Designing a minibinder against an HTH arsR-type domain-containing protein

The target is an HTH arsR-type domain-containing protein from Actinomycetes.

Target sequence: MTMIPVVDNAPFEVADGHAALFHALSEPTRLALLQHLSTGEHRVRGLVEHMHLAQSTVSKHLACLRDCGLVTVRTEGRASWFALADPARLTDLLETAETLLAASGASLSLKAHCDHAELEEGEL

Starting binder sequence: LKAIIKLKKKIIEVLKQYENDGSYRLAYYAAEIEYHEMFEDEDDDGVPSEEEFKYYFELAYKLRKQ

Co-folded model of the target and the binder:
């Protein structure tokens, strides 16, 4: 576990949980999974079909999202159904992020931002 | 039975994705998802139980740290 130093007089606090949450949200595939789940519960099989990715890749991303509390899972029979844990709070977070992007005036692109790291944006 | 063998192979495959520094919880969640998907269409007979899945996951996880 990485310890984040305390900064005196800061207007907000940060912790490992903030880093983990933003790490989970920084991956385009995980954002797409969250967007699919915003329409309701989905079986893993359904998510795999929507994403056009290997099942093991989807499972790994879902495990990450579950671990940071962004999604929940319930089992019905032997099927796993995933849903957003808190759709309203996730929506608020993403809307605030959009406001930050708009205020900066930046035309941010993941490829342009990461010179030596290419994130897979999907075969668009 | 072949179901147990398939499950054990899947668990090892998942653990390889986390071999450098994977959280137990992340590896367990990923393996659990695969376990449910692997047997989703199977009849109840012969499907490993959740307790059997946990047992084989724990064993594989422990052995990887030796």
């Amino acid at each position: 576990m990485t310890m984040i130093p305390v900064v005196d007089n800061a207007p907000f606090e940060v912790a490992d949980g903030h880093a983990a949450l933003f790490h989970a949200l920084s991956e385009p595939t995980r954002l797409a999974l969250l967007q699919h789940l915003s329409t309701g519960e989905h079986r893993v099989r359904g998510l795999v079909e929507h994403m056009h990715l290997a099942q093991s890749t989807v499972s790994k991303h879902l495990a990450c999202l579950r671990d940071c509390g962004l999604v929940t899972v319930r089992t019905e029979g032997r099927a796993s159904w995933f849903a957003l844990a808190d759709p309203a709070r996730l929506t608020d977070l993403l809307e605030t992020a959009e406001t930050l992007l708009a205020a900066s005036g930046a035309s941010l692109s993941l490829k342009a931002h990461c010179d030596h790291a290419e994130l897979e944006e999907g075969e668009l | 039975l072949k179901a147990i063998i398939k499950l054990k192979k899947k668990i090892i495959e998942v653990l390889k994705q986390y071999e450098n520094d994977g959280s137990y919880r992340l590896a367990y969640y990923a393996a659990e998802i695969e376990y449910h998907e692997m047997f989703e269409d199977e009849d109840d007979d012969g499907v490993p139980s959740e307790e059997e899945f946990k047992y084989y996951f724990e064993l594989a996880y422990k052995l990887r740290k030796q």

All structures and outcomes here are computed predictions, not laboratory measurements.

What happens when the starting binder swaps H to E at position 36, in helix 2?

Prediction: The variant ranks lower. Both side chains hydrogen-bond to the target's S80, so a lost bond is not the explanation. Another negative charge may be unwelcome in this already acidic stretch of the binder.

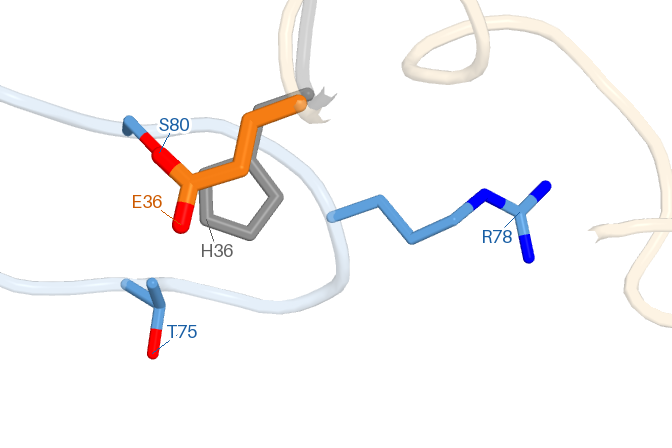
H to E at position 36, with the old side chain gray, the new one orange and target residues T75, R78 and S80 blue. Only one of the repeated predictions is pictured each time, with dashes for its possible hydrogen bonds; the discussion ignores those that don't recur across predictions.

How does the binder fare with Y to F at position 29, in helix 2, and E to K at position 40, in the following loop?

Prediction: Predicted affinity decreases. The original Y29 rests against the target's A63, R66 and D67, while E40 forms salt bridges with target R43 and R45. Lysine could repel those arginines, but the variant has no reliably modelled placement, and neither swap can be singled out.

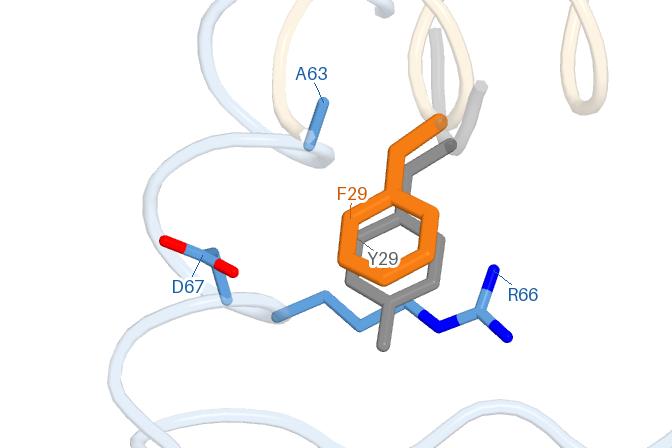
Y to F at position 29, with target A63, R66 and D67.

What if Y to F at position 29 comes with E to R at position 32, one turn along the helix?

Prediction: This variant ranks far lower. Its position on the target is uncertain, so the new contacts are unknown. The binder's E32 normally pairs with target R66, and reversing its charge plausibly turns attraction into repulsion, though losing the tyrosine hydroxyl may also matter.

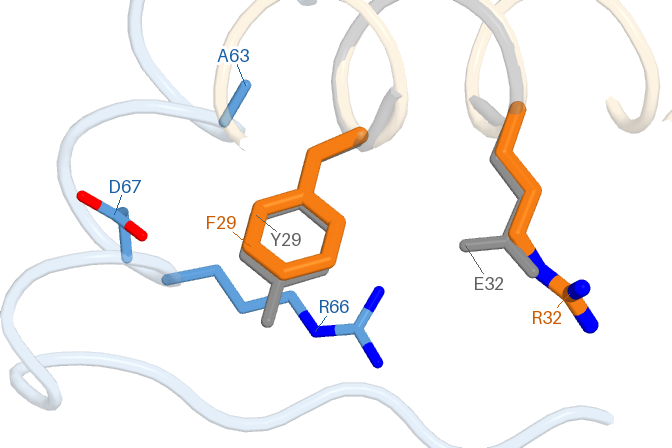
Y to F at position 29 and E to R at position 32, beside target A63, R66 and D67.

What follows from R to K at position 25 and Y to L at position 29, both in helix 2?

Prediction: The ranking is about the same, and the starting binder remains the best design so far. Lysine preserves the salt bridge to target D67. Leucine still meets target A63 and D67, though not R66, suggesting that an aromatic ring is not essential here.

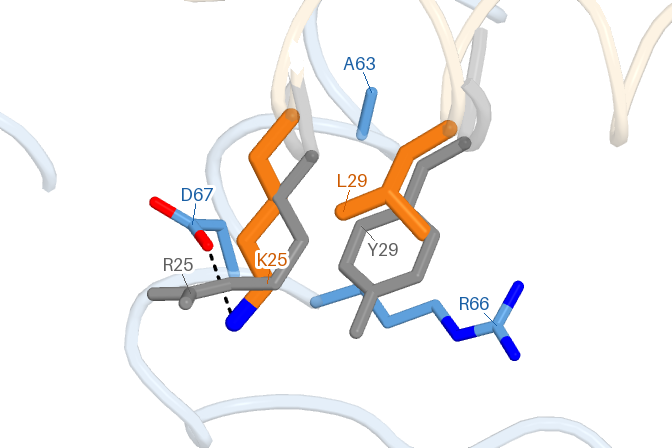
R to K at position 25 and Y to L at position 29, near target A63, R66 and D67.

How does I to F at position 33, in helix 2, affect the design?

Prediction: It ranks lower. Isoleucine nestles among the target's V44, S59, L62 and F82. Phenylalanine keeps the last two and reaches A63 but leaves V44 and S59, so this largely nonpolar patch seems to suit a compact, branched side chain.

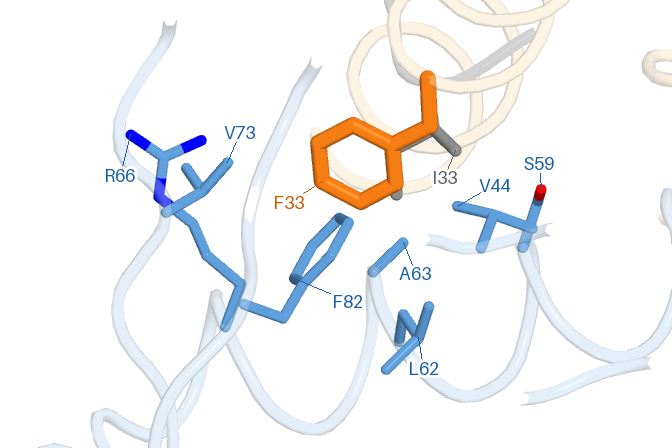
I to F at position 33, among target residues including V44, S59, L62, A63 and F82.

What comes of L to M at position 1, the binder's N-terminus?

Prediction: Predicted affinity increases, and M1 is carried forward in the best design so far. Neither residue makes lasting contact with the target, so the contacts do not explain the gain.

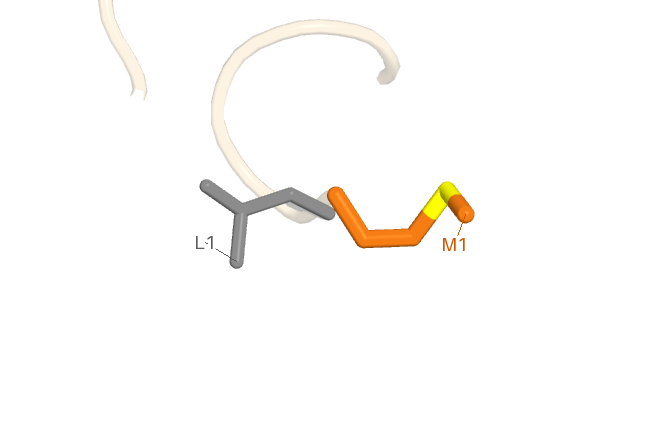
L to M at position 1, with no target residue near enough to draw.

Where does a variant rank with A to S at position 30 and E to N at position 34, both in helix 2?

Prediction: It ranks far lower. Position 30 only grazes the target either way. The binder's E34 lies against target Q55 and S59 and hydrogen-bonds to both, whereas the shorter, neutral asparagine keeps only the bond to Q55. That loss is the likelier cause.

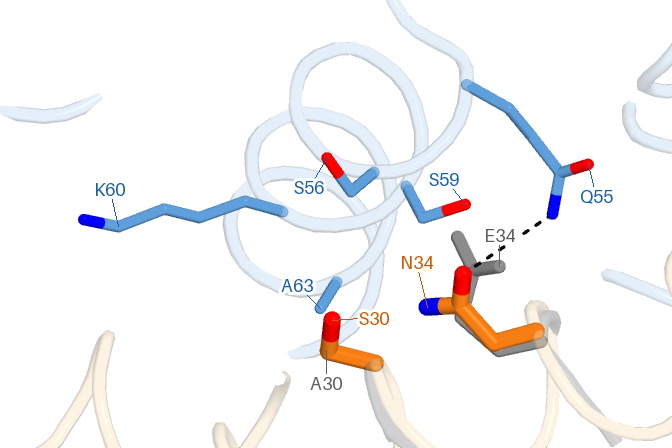
A to S at position 30 and E to N at position 34, with target Q55, S59, K60 and A63.

What does L to Y at position 26, in helix 2, do?

Prediction: Predicted affinity decreases sharply. Leucine touches the target's C64 and D67, while tyrosine touches A63 and C64. Losing D67 while accommodating a bulky ring may account for the drop.

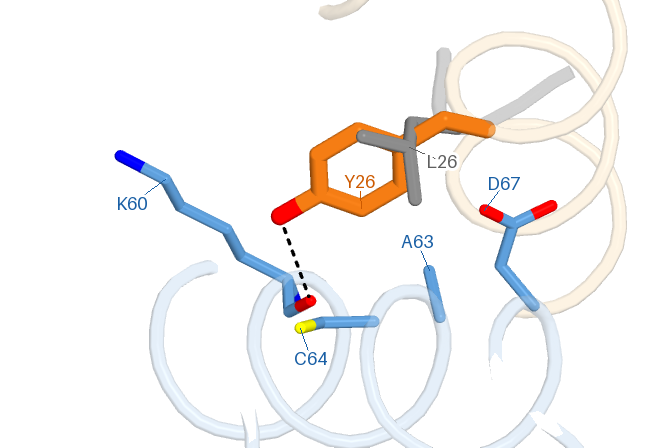
L to Y at position 26, beside target K60, A63, C64 and D67.

How does the design respond to F to Q at position 39, at the end of helix 2?

Prediction: The variant ranks much lower. The backbone hydrogen bond to target R78 survives, but contacts shift elsewhere: binder L26 leaves target C64, binder E34 stops packing against target Q55, and binder H36 loses its bond to target S80. The phenylalanine may help hold the binder in its binding shape.

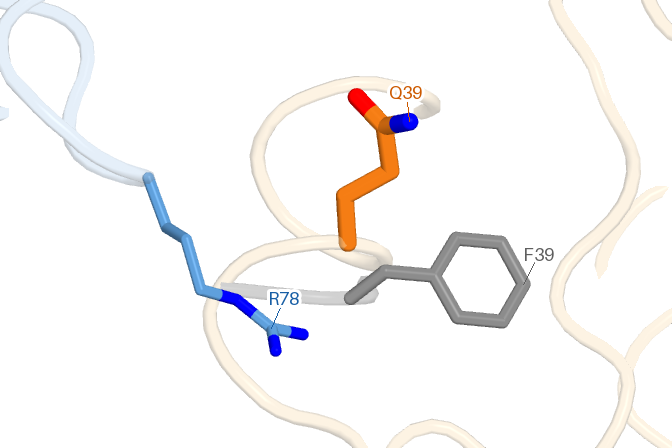
F to Q at position 39, with target R78.

What is the effect of E to S at position 34 together with E to M at position 40?

Prediction: There is a large decrease in predicted affinity, and no dependable bound arrangement emerges. One glutamate had bonded to target Q55 and S59, the other to target R43 and R45. Removing both polar anchors may be too much, though their shares cannot be separated.

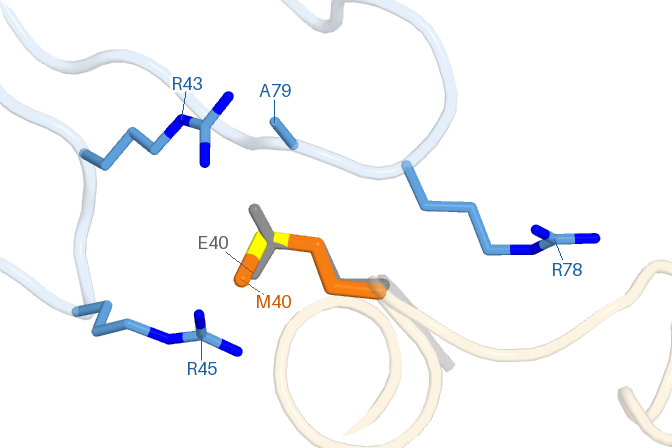
E to M at position 40, near target R43, R45, R78 and A79.

What about H to R at position 36 with D to P at position 43, in the loop after helix 2?

Prediction: The variant ranks higher, and both swaps join the best design so far. Position 36 trades its hydrogen bond to target S80 for contact with target T75, while position 43 still only brushes target R78. Arginine's reach or a loop stiffened by proline could be responsible.

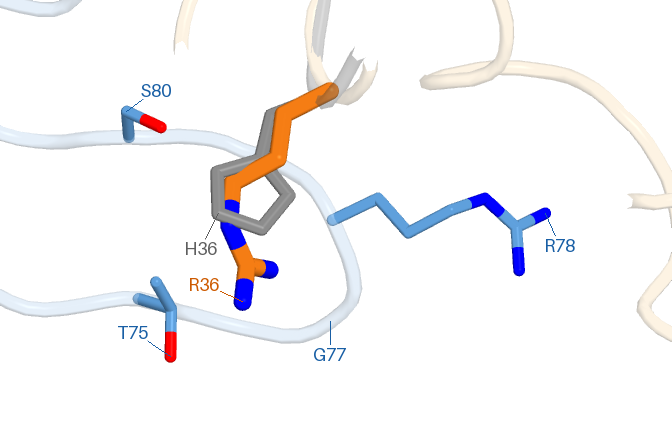
H to R at position 36, with target T75, G77, R78 and S80.

How do Q to M at position 17, in helix 1, and A to S at position 30 compare with the best design so far?

Prediction: Predicted affinity is essentially unchanged, and neither swap is kept. Methionine retains the backbone hydrogen bond to target K60 and adds packing against target S56 and K60, without evident benefit. Serine stays at the fringe of contact, which further implicates N34 in the earlier pairing.

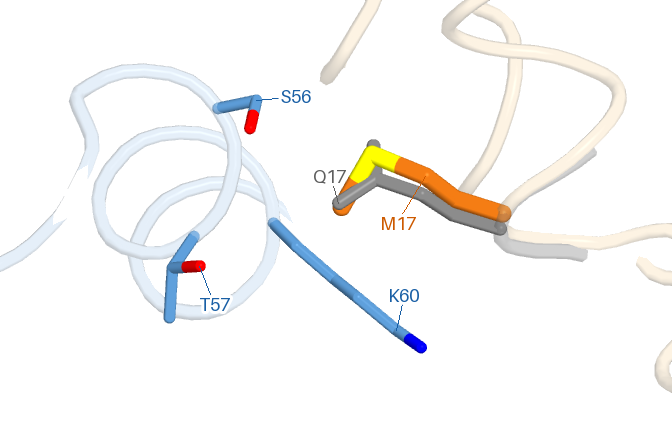
Q to M at position 17, beside target S56, T57 and K60.

What happens with Y to F at position 18, in helix 1, and E to A at position 40?

Prediction: The ranking holds about level, so the variant is set aside. Either ring lies against target K60. Alanine gives up the salt bridges to target R43 and R45, but the binder's E37 and D41 form new ones with R43, which may compensate.

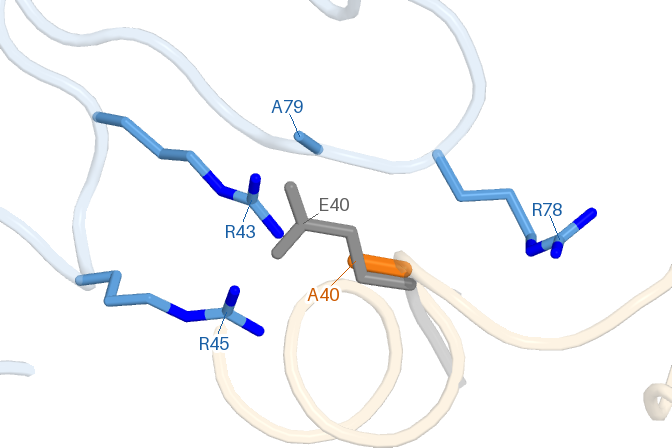
E to A at position 40, near target R43, R45, R78 and A79.

What if Y to F at position 18 comes with L to S at position 26?

Prediction: Predicted affinity increases, and both swaps are carried forward. F18 keeps the contact with target K60, while serine leaves target C64 and adds a hydrogen bond to target D67. The binder's Q17 also gains contacts with target S56 and K60. A small hydroxyl side chain plausibly suits the aspartate, although neither swap is tested alone.

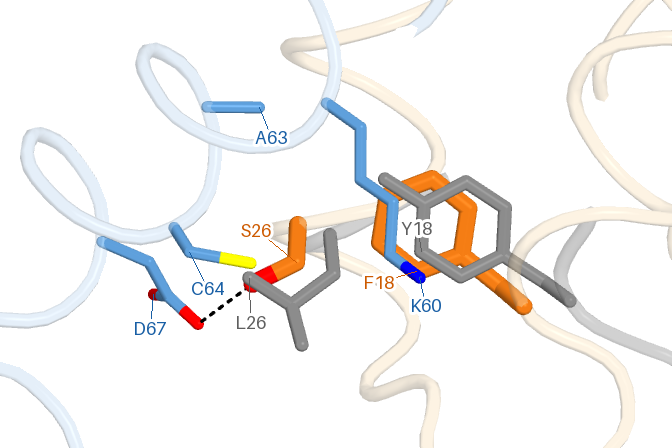
Y to F at position 18 and L to S at position 26, with target K60, A63, C64 and D67.

How does the binder fare with S to N at position 23, in the loop before helix 2, and S to W at position 26?

Prediction: It ranks lower. Tryptophan still hydrogen-bonds to target D67 and adds contact with target C64. However, N23 loses serine's bond to D67, and the binder's R25 loses its bond to that residue's backbone. Either swap could be disturbing this polar network.

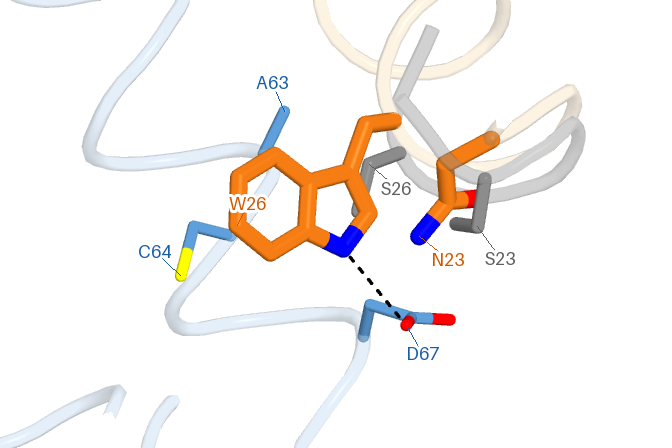
S to N at position 23 and S to W at position 26, near target A63, C64 and D67.

What follows from E to D at position 19, in the loop after helix 1, and S to T at position 26?

Prediction: The rank stays about the same, and neither swap is adopted. Position 19 has no stable target contact in either form. Threonine keeps the hydrogen bond to target D67 and touches target A63 and C64, perhaps offsetting the lost bond between binder S23 and D67.

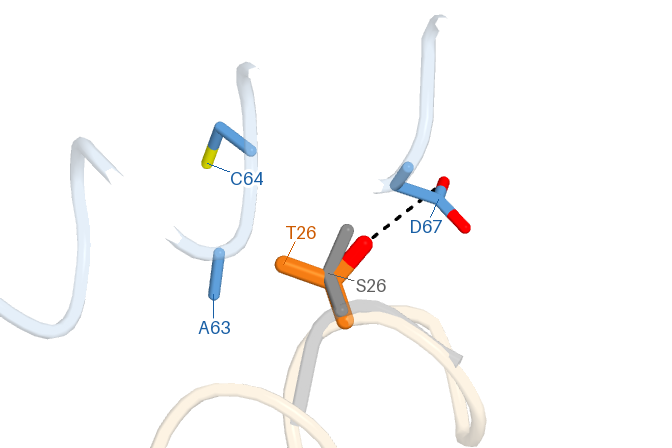
S to T at position 26, with target A63, C64 and D67.

The best design overall ranks far higher than the start and has a confidently predicted interface. It carries L to M at position 1, Y to F at position 18, L to S at position 26, H to R at position 36 and D to P at position 43.

Final binder sequence: MKAIIKLKKKIIEVLKQFENDGSYRSAYYAAEIEYREMFEDEPDDGVPSEEEFKYYFELAYKLRKQ

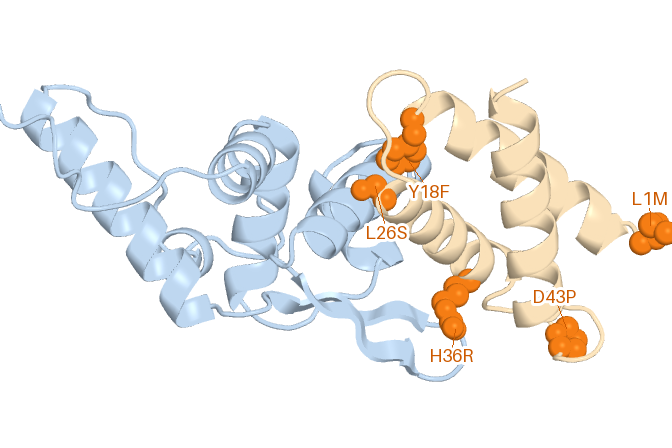
The final complex, with the target pale blue, the binder pale orange and side chains that differ from the start as orange spheres.

The predictions favor an interface carried by helix 2 and the acidic loop after it, supported by binder Q17 and an aromatic residue at position 18 against target K60. Around target D67, they favor serine at binder position 23, a positive charge at 25 and a small hydroxyl side chain at 26. Position 29 appears to accept tyrosine or leucine, while 33 prefers isoleucine to phenylalanine. They also favor keeping binder E32 opposite target R66, binder E34 opposite target Q55 and S59, and the binder's F39, along with M1 and the pairing of R36 with P43.

Acidic binder residues suit the target's R43, R45 and R78, although position 40 can apparently be alanine when its neighbors supply the charge. The changes to avoid, some seen only in pairs, are bulky rings at 26 or 33, positive charges at 32 or 40, shorter side chains at 34, glutamate at 36 and glutamine at 39.